The target is a bacterial Trm112 family protein: MISKDLLDILCCPETKADLVLEGDSLISTDKATRRKYRIENDIPIMLIEESLQLTEDEWKQIMLKHGKPTE

The starting antibody Fv, with heavy (HC) and light (LC) chains each numbered sequentially: VH: QVQLVQSGAEVKKPGSSVKVSCKASGGTFSNYAISWVRQAPGQGLEWMGGIYVLYGKTNYAQKFQGRVTITADESSAYMELSSLRSEDTAVYYCATGEFYAIIGLFDYWGQGTLVTVSS VL: DIQMTQSPSTLSASVGDRVTITCRASQNVKKFLAWYQQKPGKAPNLLIYKASTLQTGVPSRFSGSGSGTEFTLTISSLQPDDLATYYCQQFFLPVTFGQGTKVEVK

Modelled complex:
């Protein structure tokens, strides 16, 4: 499990946006880029070229789940 | 807890290259992001670049792009600086931190390696 | 690149004085700022990260504040052991440091 201390000092490397922890991934709160960064062996893979881009619908569902703005 | 031990001081001629090693002990080395930071005599700190060891992914400061190469093996990181000039005279540090995913936060530092470039 | 500017470049203060060092970023770095102490002949030592979080083992007289582009390191009561150069550093890539503030103890 990634620590709260680590999560508190991470941000999206593309946009500096805040991240939310969803399952085995960190999801950017930036609507335009909607980056998903996987976590392997408790190590977040904070590389844009290794990330996925969520659809707006997938992203919005995650934002709502975490009480984050969807606009 | 990680400890970083660097190779010894070097004296180099202009135009040559230097390769400084940084051996890590403690922790799981593949999890670290290792950075190189230099400090010219009487000057401030200057980040040169770093490596995310697990994937071998490097990031370099624009100033050093094309002259610096950062690599790693099972327990050590290496910084090679080419086309040396007198202004490259500095102490070179390797550094890392307990927050593995962050290449730029340094709570563990090597002892420093003085590289002197003179004719 | 994000430029970090510290002030003052040098300060001199008496034991017991409150010392304040400021750091300004050319762009918003949120709270992703660290402070280091470097004594002569030694590697830097991390004091504060995330703008205000004290590293383990750092005396409580050290504190940090700020967010965005303006940051402050405060030593509430200067001690002789605090003779050092202090650097701020933002930790987005590429990493950049302030030029340093040399603190002299009278």
């Amino acid at each position: 499990m990634i620590s709260k201390d680590l999560l508190d000092i991470l941000c999206c490397p593309e946009t500096k946006a805040d991240l939310v922890l969803e399952g085995d991934s960190l999801i950017s709160t930036d609507k335009a880029t909607r980056r998903k960064y996987r976590i392997e062996n408790d190590i977040p893979i904070m590389l844009i070229e290794e990330s996925l881009q969520l659809t707006e619908d997938e992203w919005k569902q995650i934002m709502l789940k975490h009480g984050k703005p969807t606009e | 807890q990680v400890q970083l031990v660097q190779s010894g001081a070097e004296v180099k001629k202009p135009g040559s290259s230097v390769k400084v090693s940084c051996k890590a002990s403690g922790g799981t080395f593949s999890n670290y992001a290792i950075s190189w930071v230099r400090q010219a005599p009487g000057q401030g700190l200057e980040w040169m670049g770093g490596i995310y060891v697990l994937y071998g992914k490097t990031n370099y400061a624009q100033k050093f792009q094309g002259r610096v190469t950062i690599t790693a093996d099972e327990s050590s990181a290496y910084m090679e600086l080419s086309s040396l000039r007198s202004e490259d005279t500095a102490v070179y540090y390797c550094a890392t931190g307990e927050f593995y995913a962050i290449i730029g936060l340094f709570d563990y530092w090597g002892q420093g390696t003085l590289v002197t470039v003179s004719s | 690149d994000i430029q970090m500017t510290q002030s003052p470049s040098t300060l001199s203060a008496s034991v017991g004085d409150r010392v304040t060092i400021t750091c300004r970023a050319s762009q918003n770095v949120k709270k992703f700022l660290a402070w280091y102490q470097q004594k002569p002949g030694k590697a830097p030592n991390l004091l504060i990260y995330k703008a205000s979080t004290l590293q383990t083992g750092v005396p409580s007289r050290f504190s940090g504040s700020g967010s965005g582009t303006e940051f402050t390191l405060t030593i509430s009561s200067l001690q002789p052991d605090d003779l050092a150069t202090y650097y701020c550093q933002q930790f987005f890539l590429p990493v950049t440091f302030g030029q340093g503030t040399k603190v002299e103890v009278k």

All structures and outcomes here come from computer modelling and scoring of the interface, and none has been confirmed by experiment.

## Candidate 1

What does LC F92→Y do in CDR-L3?

Prediction: The modelled interface deteriorates. LC F92 rests against target C11 and K16, whereas the tyrosine variant cannot be placed reliably. The added hydroxyl may be hard to accommodate there.

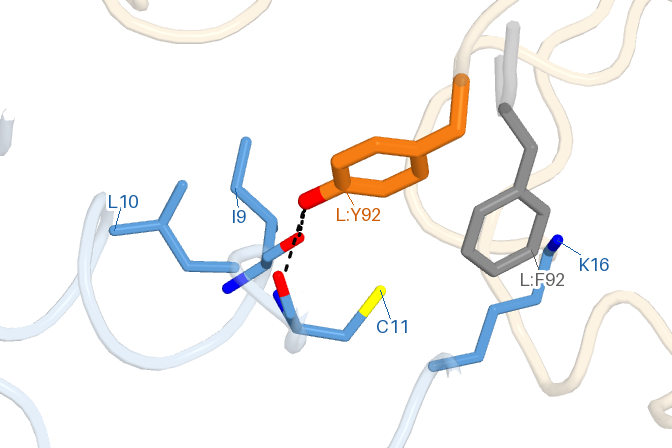
LC F92→Y near target C11 and K16, with the old side chain gray, the new one orange and target residues blue. Here and below, any dashes link polar atoms that lie close in one sampled model; only those that persist from model to model count as bonds in the text.

## Candidate 2

How does HC L54→N/L105→V compare with the starting sequence?

Prediction: It is inferior by the score. HC L54 in CDR-H2 has no consistent target contact, and HC L105 in CDR-H3 only grazes target I9. Both substitutions reduce hydrophobic surface, but without a dependable structure the cause remains unclear.

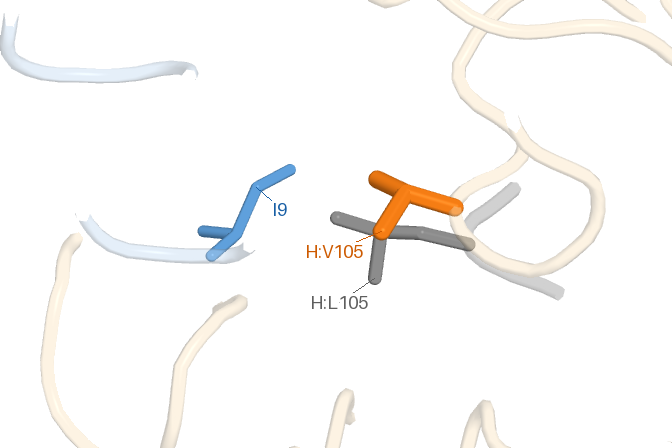
HC L105→V beside target I9.

## Candidate 3

What happens when HC I102→R puts a charge in CDR-H3?

Prediction: The substitution is predicted to be neutral and is not retained. Isoleucine contacts target I9 and L10, while arginine contacts L6 and I9, perhaps using its hydrocarbon stem as a stand-in. Meanwhile, LC K50 trades its salt bridge with target D8 for a hydrogen bond to that residue's backbone.

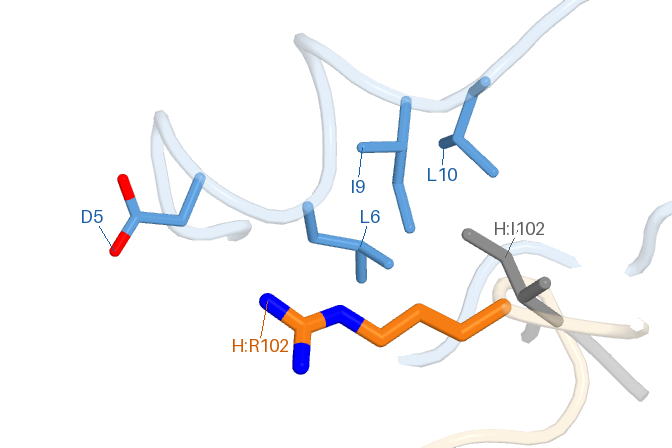
HC I102→R among target D5, L6, I9 and L10.

## Candidate 4

What is the effect of HC N31→R/L54→F with LC K50→R?

Prediction: The combination is predicted to boost binding and becomes the parent sequence. In CDR-H1, HC R31 keeps asparagine's contact with target I43 and adds a hydrogen bond to the target N41 backbone. HC F54 lies against target E40 and I43, where leucine has no steady partner. In CDR-L2, LC R50 still meets target D8 and I9 but lacks lysine's salt bridge to D8. The added HC contacts plausibly explain the gain, though no substitution is isolated here.

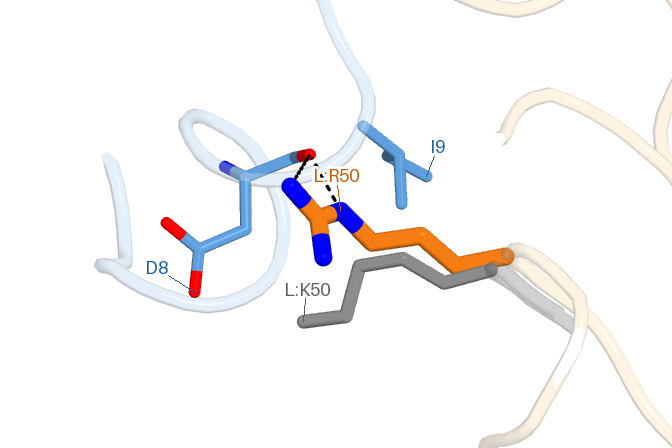
LC K50→R beside target D8 and I9.

## Candidate 5

How does HC I34→V/Y55→F with LC K30→S fare?

Prediction: It is far inferior by the score. In the parent sequence, HC I34 has no regular target contact, HC Y55 covers target I45 and L47, and LC K30 forms a salt bridge with target D18 and a hydrogen bond to the target K16 backbone. The variant yields no trustworthy pose. Short, uncharged serine cannot supply that salt bridge, although the missing tyrosine hydroxyl could also matter.

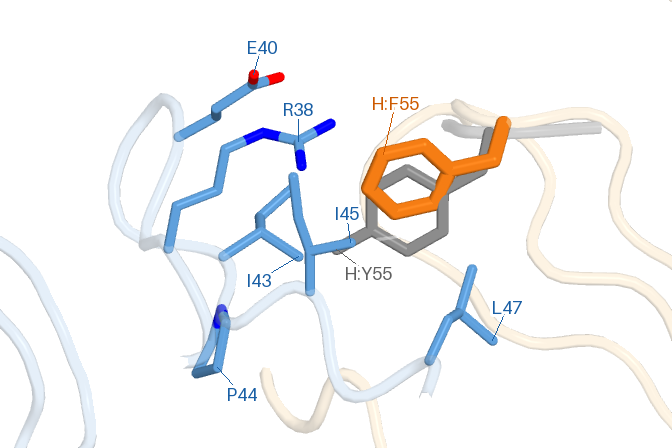
HC Y55→F, overlaid on the parent pose, near target E40, I45 and L47.

## Candidate 6

What follows when HC Y55→I replaces a ring in CDR-H2?

Prediction: The modelled interface scores about the same, and the parent sequence stands. Isoleucine keeps tyrosine's contact with target I45 but loses L47. A branched hydrophobic side chain apparently suffices on this nonpolar patch.

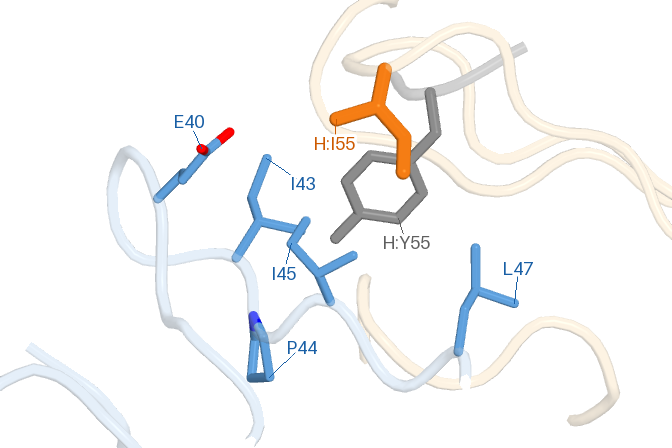
HC Y55→I near target P44, I45 and L47.

## Candidate 7

Does shortening a CDR-H3 side chain with HC I102→V matter?

Prediction: It is predicted to be beneficial, and valine enters the parent sequence. Isoleucine touches target I9 and L10, while valine touches only I9 in this model. The smaller residue may settle more easily against the helix, but the contacts alone do not explain the gain.

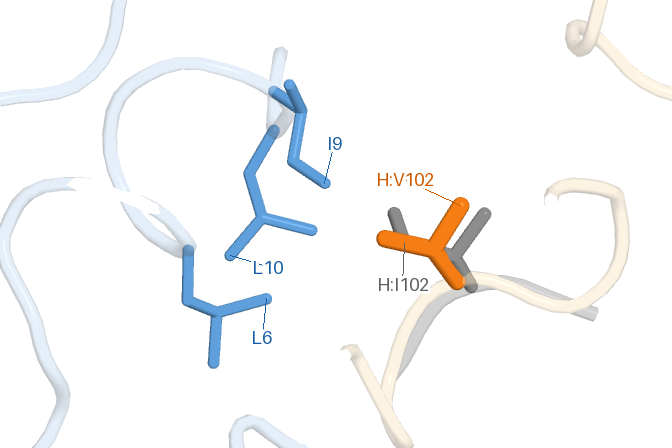
HC I102→V beside target L6, I9 and L10.

## Candidate 8

How does CDR-H2 respond to HC F54→L/Y55→R?

Prediction: The modelled interface deteriorates sharply. HC F54 spans target E40, I43 and I45, while leucine reaches only I43. HC R55 keeps target L47 and forms salt bridges with E40 and E50, but loses I45 and approaches the target's positive R38. Elsewhere, HC Y52 gains contact with target L47, and HC Y100 loses its hydrogen bond to the target D42 backbone. These losses and the charge repulsion probably outweigh the new salt bridges.

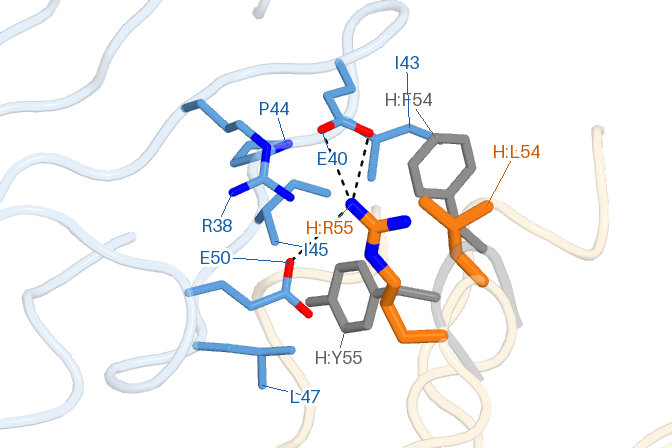
HC F54→L/Y55→R among target R38, E40, I43, I45, L47 and E50.

## Candidate 9

What does adding a hydroxyl through LC F91→Y do?

Prediction: It is predicted to diminish binding greatly. LC F91 in CDR-L3 sits against target I9, which tyrosine merely brushes, and the salt bridge between LC K30 and target D18 disappears. A polar tip at this hydrophobic contact may shift the light chain.

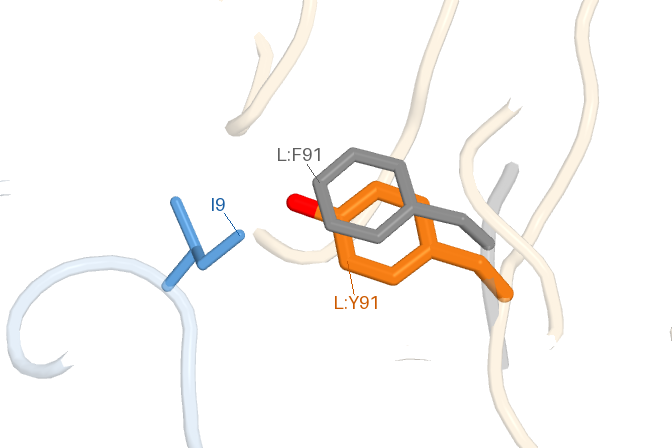
LC F91→Y beside target I9.

## Candidate 10

How does HC F54→M compare with the parent sequence?

Prediction: Methionine is inferior by the score. Of phenylalanine's target partners, E40, I43 and I45, it retains only I43. A broad ring seems to cover this loop better than a flexible chain, consistent with leucine's limited reach.

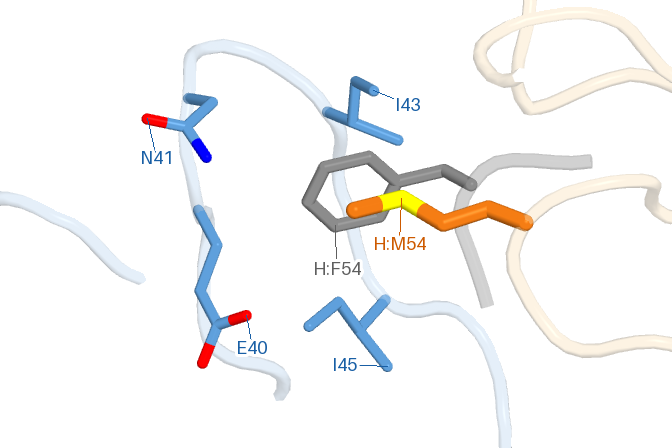
HC F54→M near target E40, I43 and I45.

## Candidate 11

What comes of HC Y100→E/L105→G in CDR-H3?

Prediction: The pair is predicted to be strongly deleterious. HC Y100 lies against target D42 and I43 and hydrogen-bonds to the D42 backbone, while HC L105 skims target I9. The variant's placement is uncertain. Glutamate may repel target D42, and glycine may loosen the binder's loop.

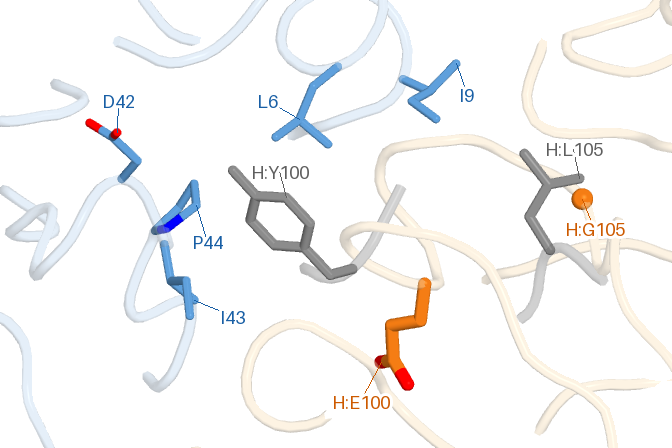
HC Y100→E/L105→G, overlaid on the parent pose, near target I9, D42 and I43.

## Candidate 12

What happens with HC Y55→W/K57→R and LC R50→H?

Prediction: Modelled binding diminishes steeply. In the parent sequence, HC Y55 contacts target I45 and L47, and HC K57 touches target L47 and pairs with E49. LC R50 meets target D8 and I9, hydrogen-bonding to the D8 backbone. No convincing complex emerges for the variant, so crowding by tryptophan and histidine's shorter reach are only possible explanations.

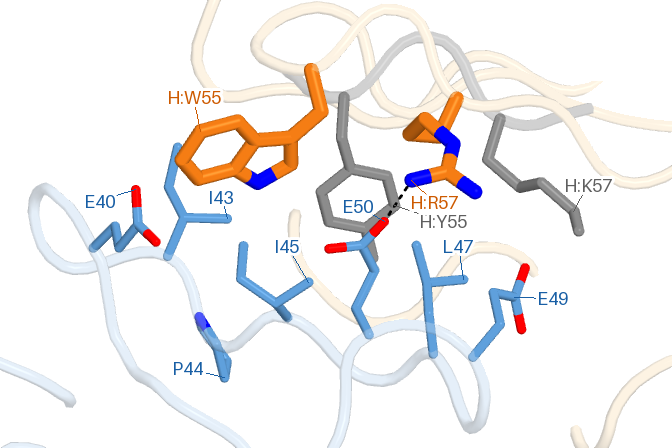
HC Y55→W/K57→R near target I45, L47 and E49.

## Candidate 13

What results when LC F32→N/F92→Q swaps two rings for amides?

Prediction: The candidate is far inferior by the score. LC F32 in CDR-L1 covers target I9, L10 and C11, whereas asparagine scarcely reaches I9 and C11. LC Q92 keeps target K16 but loses C11. Small or polar side chains probably leave this nonpolar surface poorly covered, though the two effects cannot be separated.

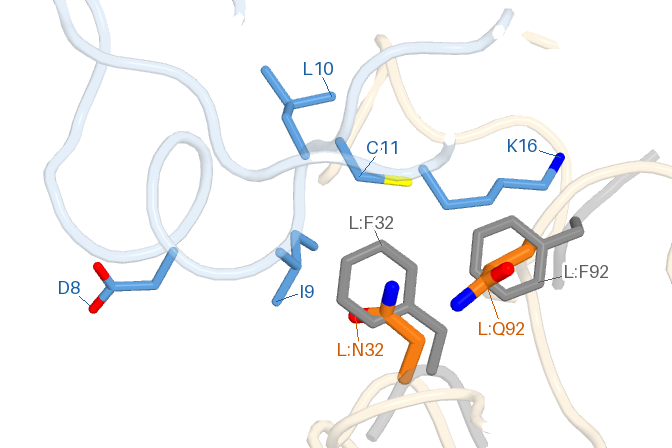
LC F32→N/F92→Q around target I9, L10, C11 and K16.

## Candidate 14

How does the aliphatic substitution LC F91→L fare?

Prediction: It is predicted to be deleterious. Phenylalanine contacts target I9, but leucine makes no lasting target contact. Together with the tyrosine result, this suggests that the position needs both a ring's reach and a nonpolar tip.

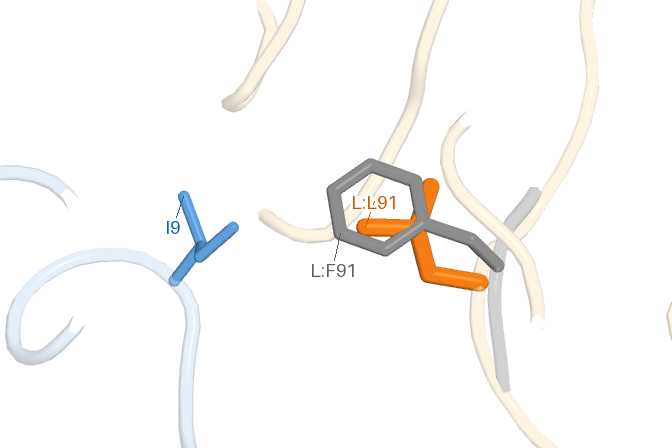
LC F91→L beside target I9.

## Candidate 15

What does HC R31→Y do in CDR-H1?

Prediction: The modelled interface deteriorates. Tyrosine preserves the contact with target I43 but loses the hydrogen bond to the target N41 backbone. Arginine's long, flexible donor side chain appears better suited to reaching that backbone.

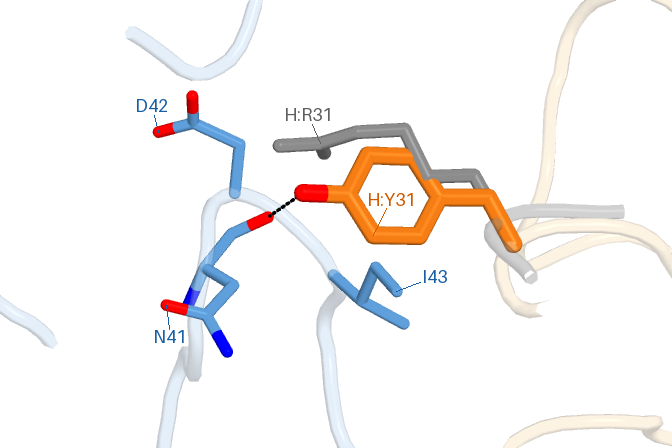
HC R31→Y near target N41, D42 and I43.

## Candidate 16

What is the effect of HC Y55→E/Y100→V?

Prediction: A large loss of binding is predicted. HC E55 still contacts target I45 and L47, but puts a charge against hydrophobic residues. HC V100 gives up tyrosine's hydrogen bond and packing at target D42 and I43, only grazing L6, D42 and P44. Either substitution could account for the decline.

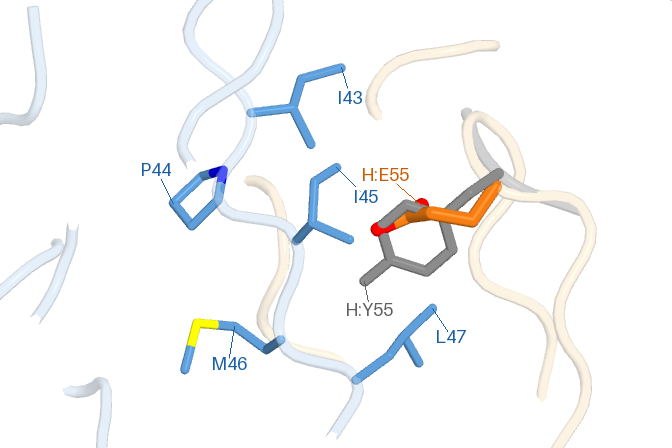
HC Y55→E near target I45, M46 and L47.

## Candidate 17

How does HC E98→D with LC L93→D compare with the parent sequence?

Prediction: It is superior by the score, and both substitutions are kept. In CDR-L3, LC L93 has no steady partner, whereas aspartate lies against target K16 and forms a salt bridge with it. Neither residue at HC 98 in CDR-H3 consistently touches the target. New hydrogen bonds join LC Y49 to target D5 and the LC F92 backbone to target K16, while HC Y100 loses its bond to the target D42 backbone. The new charge pair is a likely contributor, although HC D98 could act indirectly.

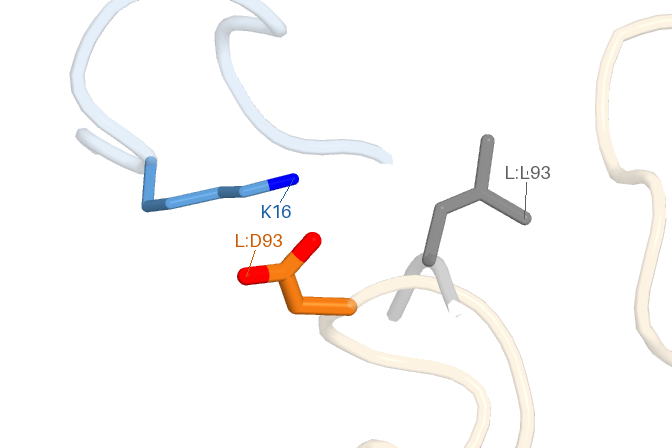
LC L93→D beside target K16, with the previous binder overlaid on the new pose.

## What the predictions favor

The best design overall is candidate 17, which carries HC N31→R/L54→F/E98→D/I102→V and LC K50→R/L93→D. It is far superior to the start by the score, and its interface is modelled with confidence.

Its sequence: VH: QVQLVQSGAEVKKPGSSVKVSCKASGGTFSRYAISWVRQAPGQGLEWMGGIYVFYGKTNYAQKFQGRVTITADESSAYMELSSLRSEDTAVYYCATGDFYAVIGLFDYWGQGTLVTVSS VL: DIQMTQSPSTLSASVGDRVTITCRASQNVKKFLAWYQQKPGKAPNLLIYRASTLQTGVPSRFSGSGSGTEFTLTISSLQPDDLATYYCQQFFDPVTFGQGTKVEVK

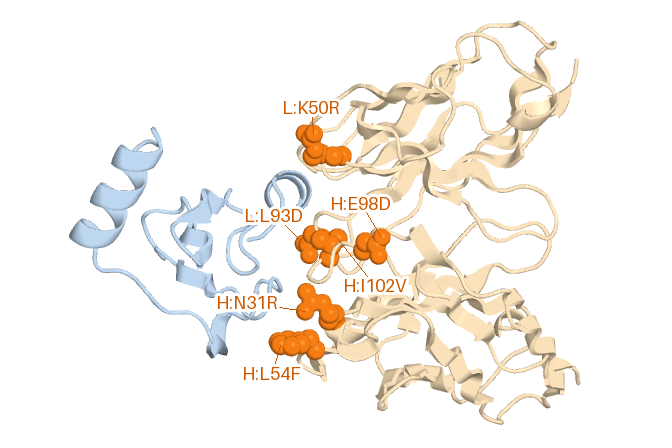
The whole final complex, with the target pale blue, the binder pale orange and side chains that differ from the start as orange spheres.

The predictions favor nonpolar cover for two target patches. Around target I9, L10 and C11, this comes from LC F32, F91 and F92 together with HC F99 and a compact valine at HC 102. Along target I43 to L47, they favor phenylalanine at HC 54 and tyrosine or isoleucine at HC 55. HC Y100 also seems worth keeping, though it is replaced only alongside other substitutions.

Around these patches, the models favor well-placed polar partners: HC R31 for the target N41 backbone, LC K30 for target D18, and LC D93 for target K16.

They disfavor added hydroxyls at LC 91 and 92, and loss of the ring at HC 54 or LC 91. Combined substitutions also argue, less directly, against amides at LC 32 and 92 and against either charge at HC 55, where even new salt bridges accompany a large predicted loss of binding.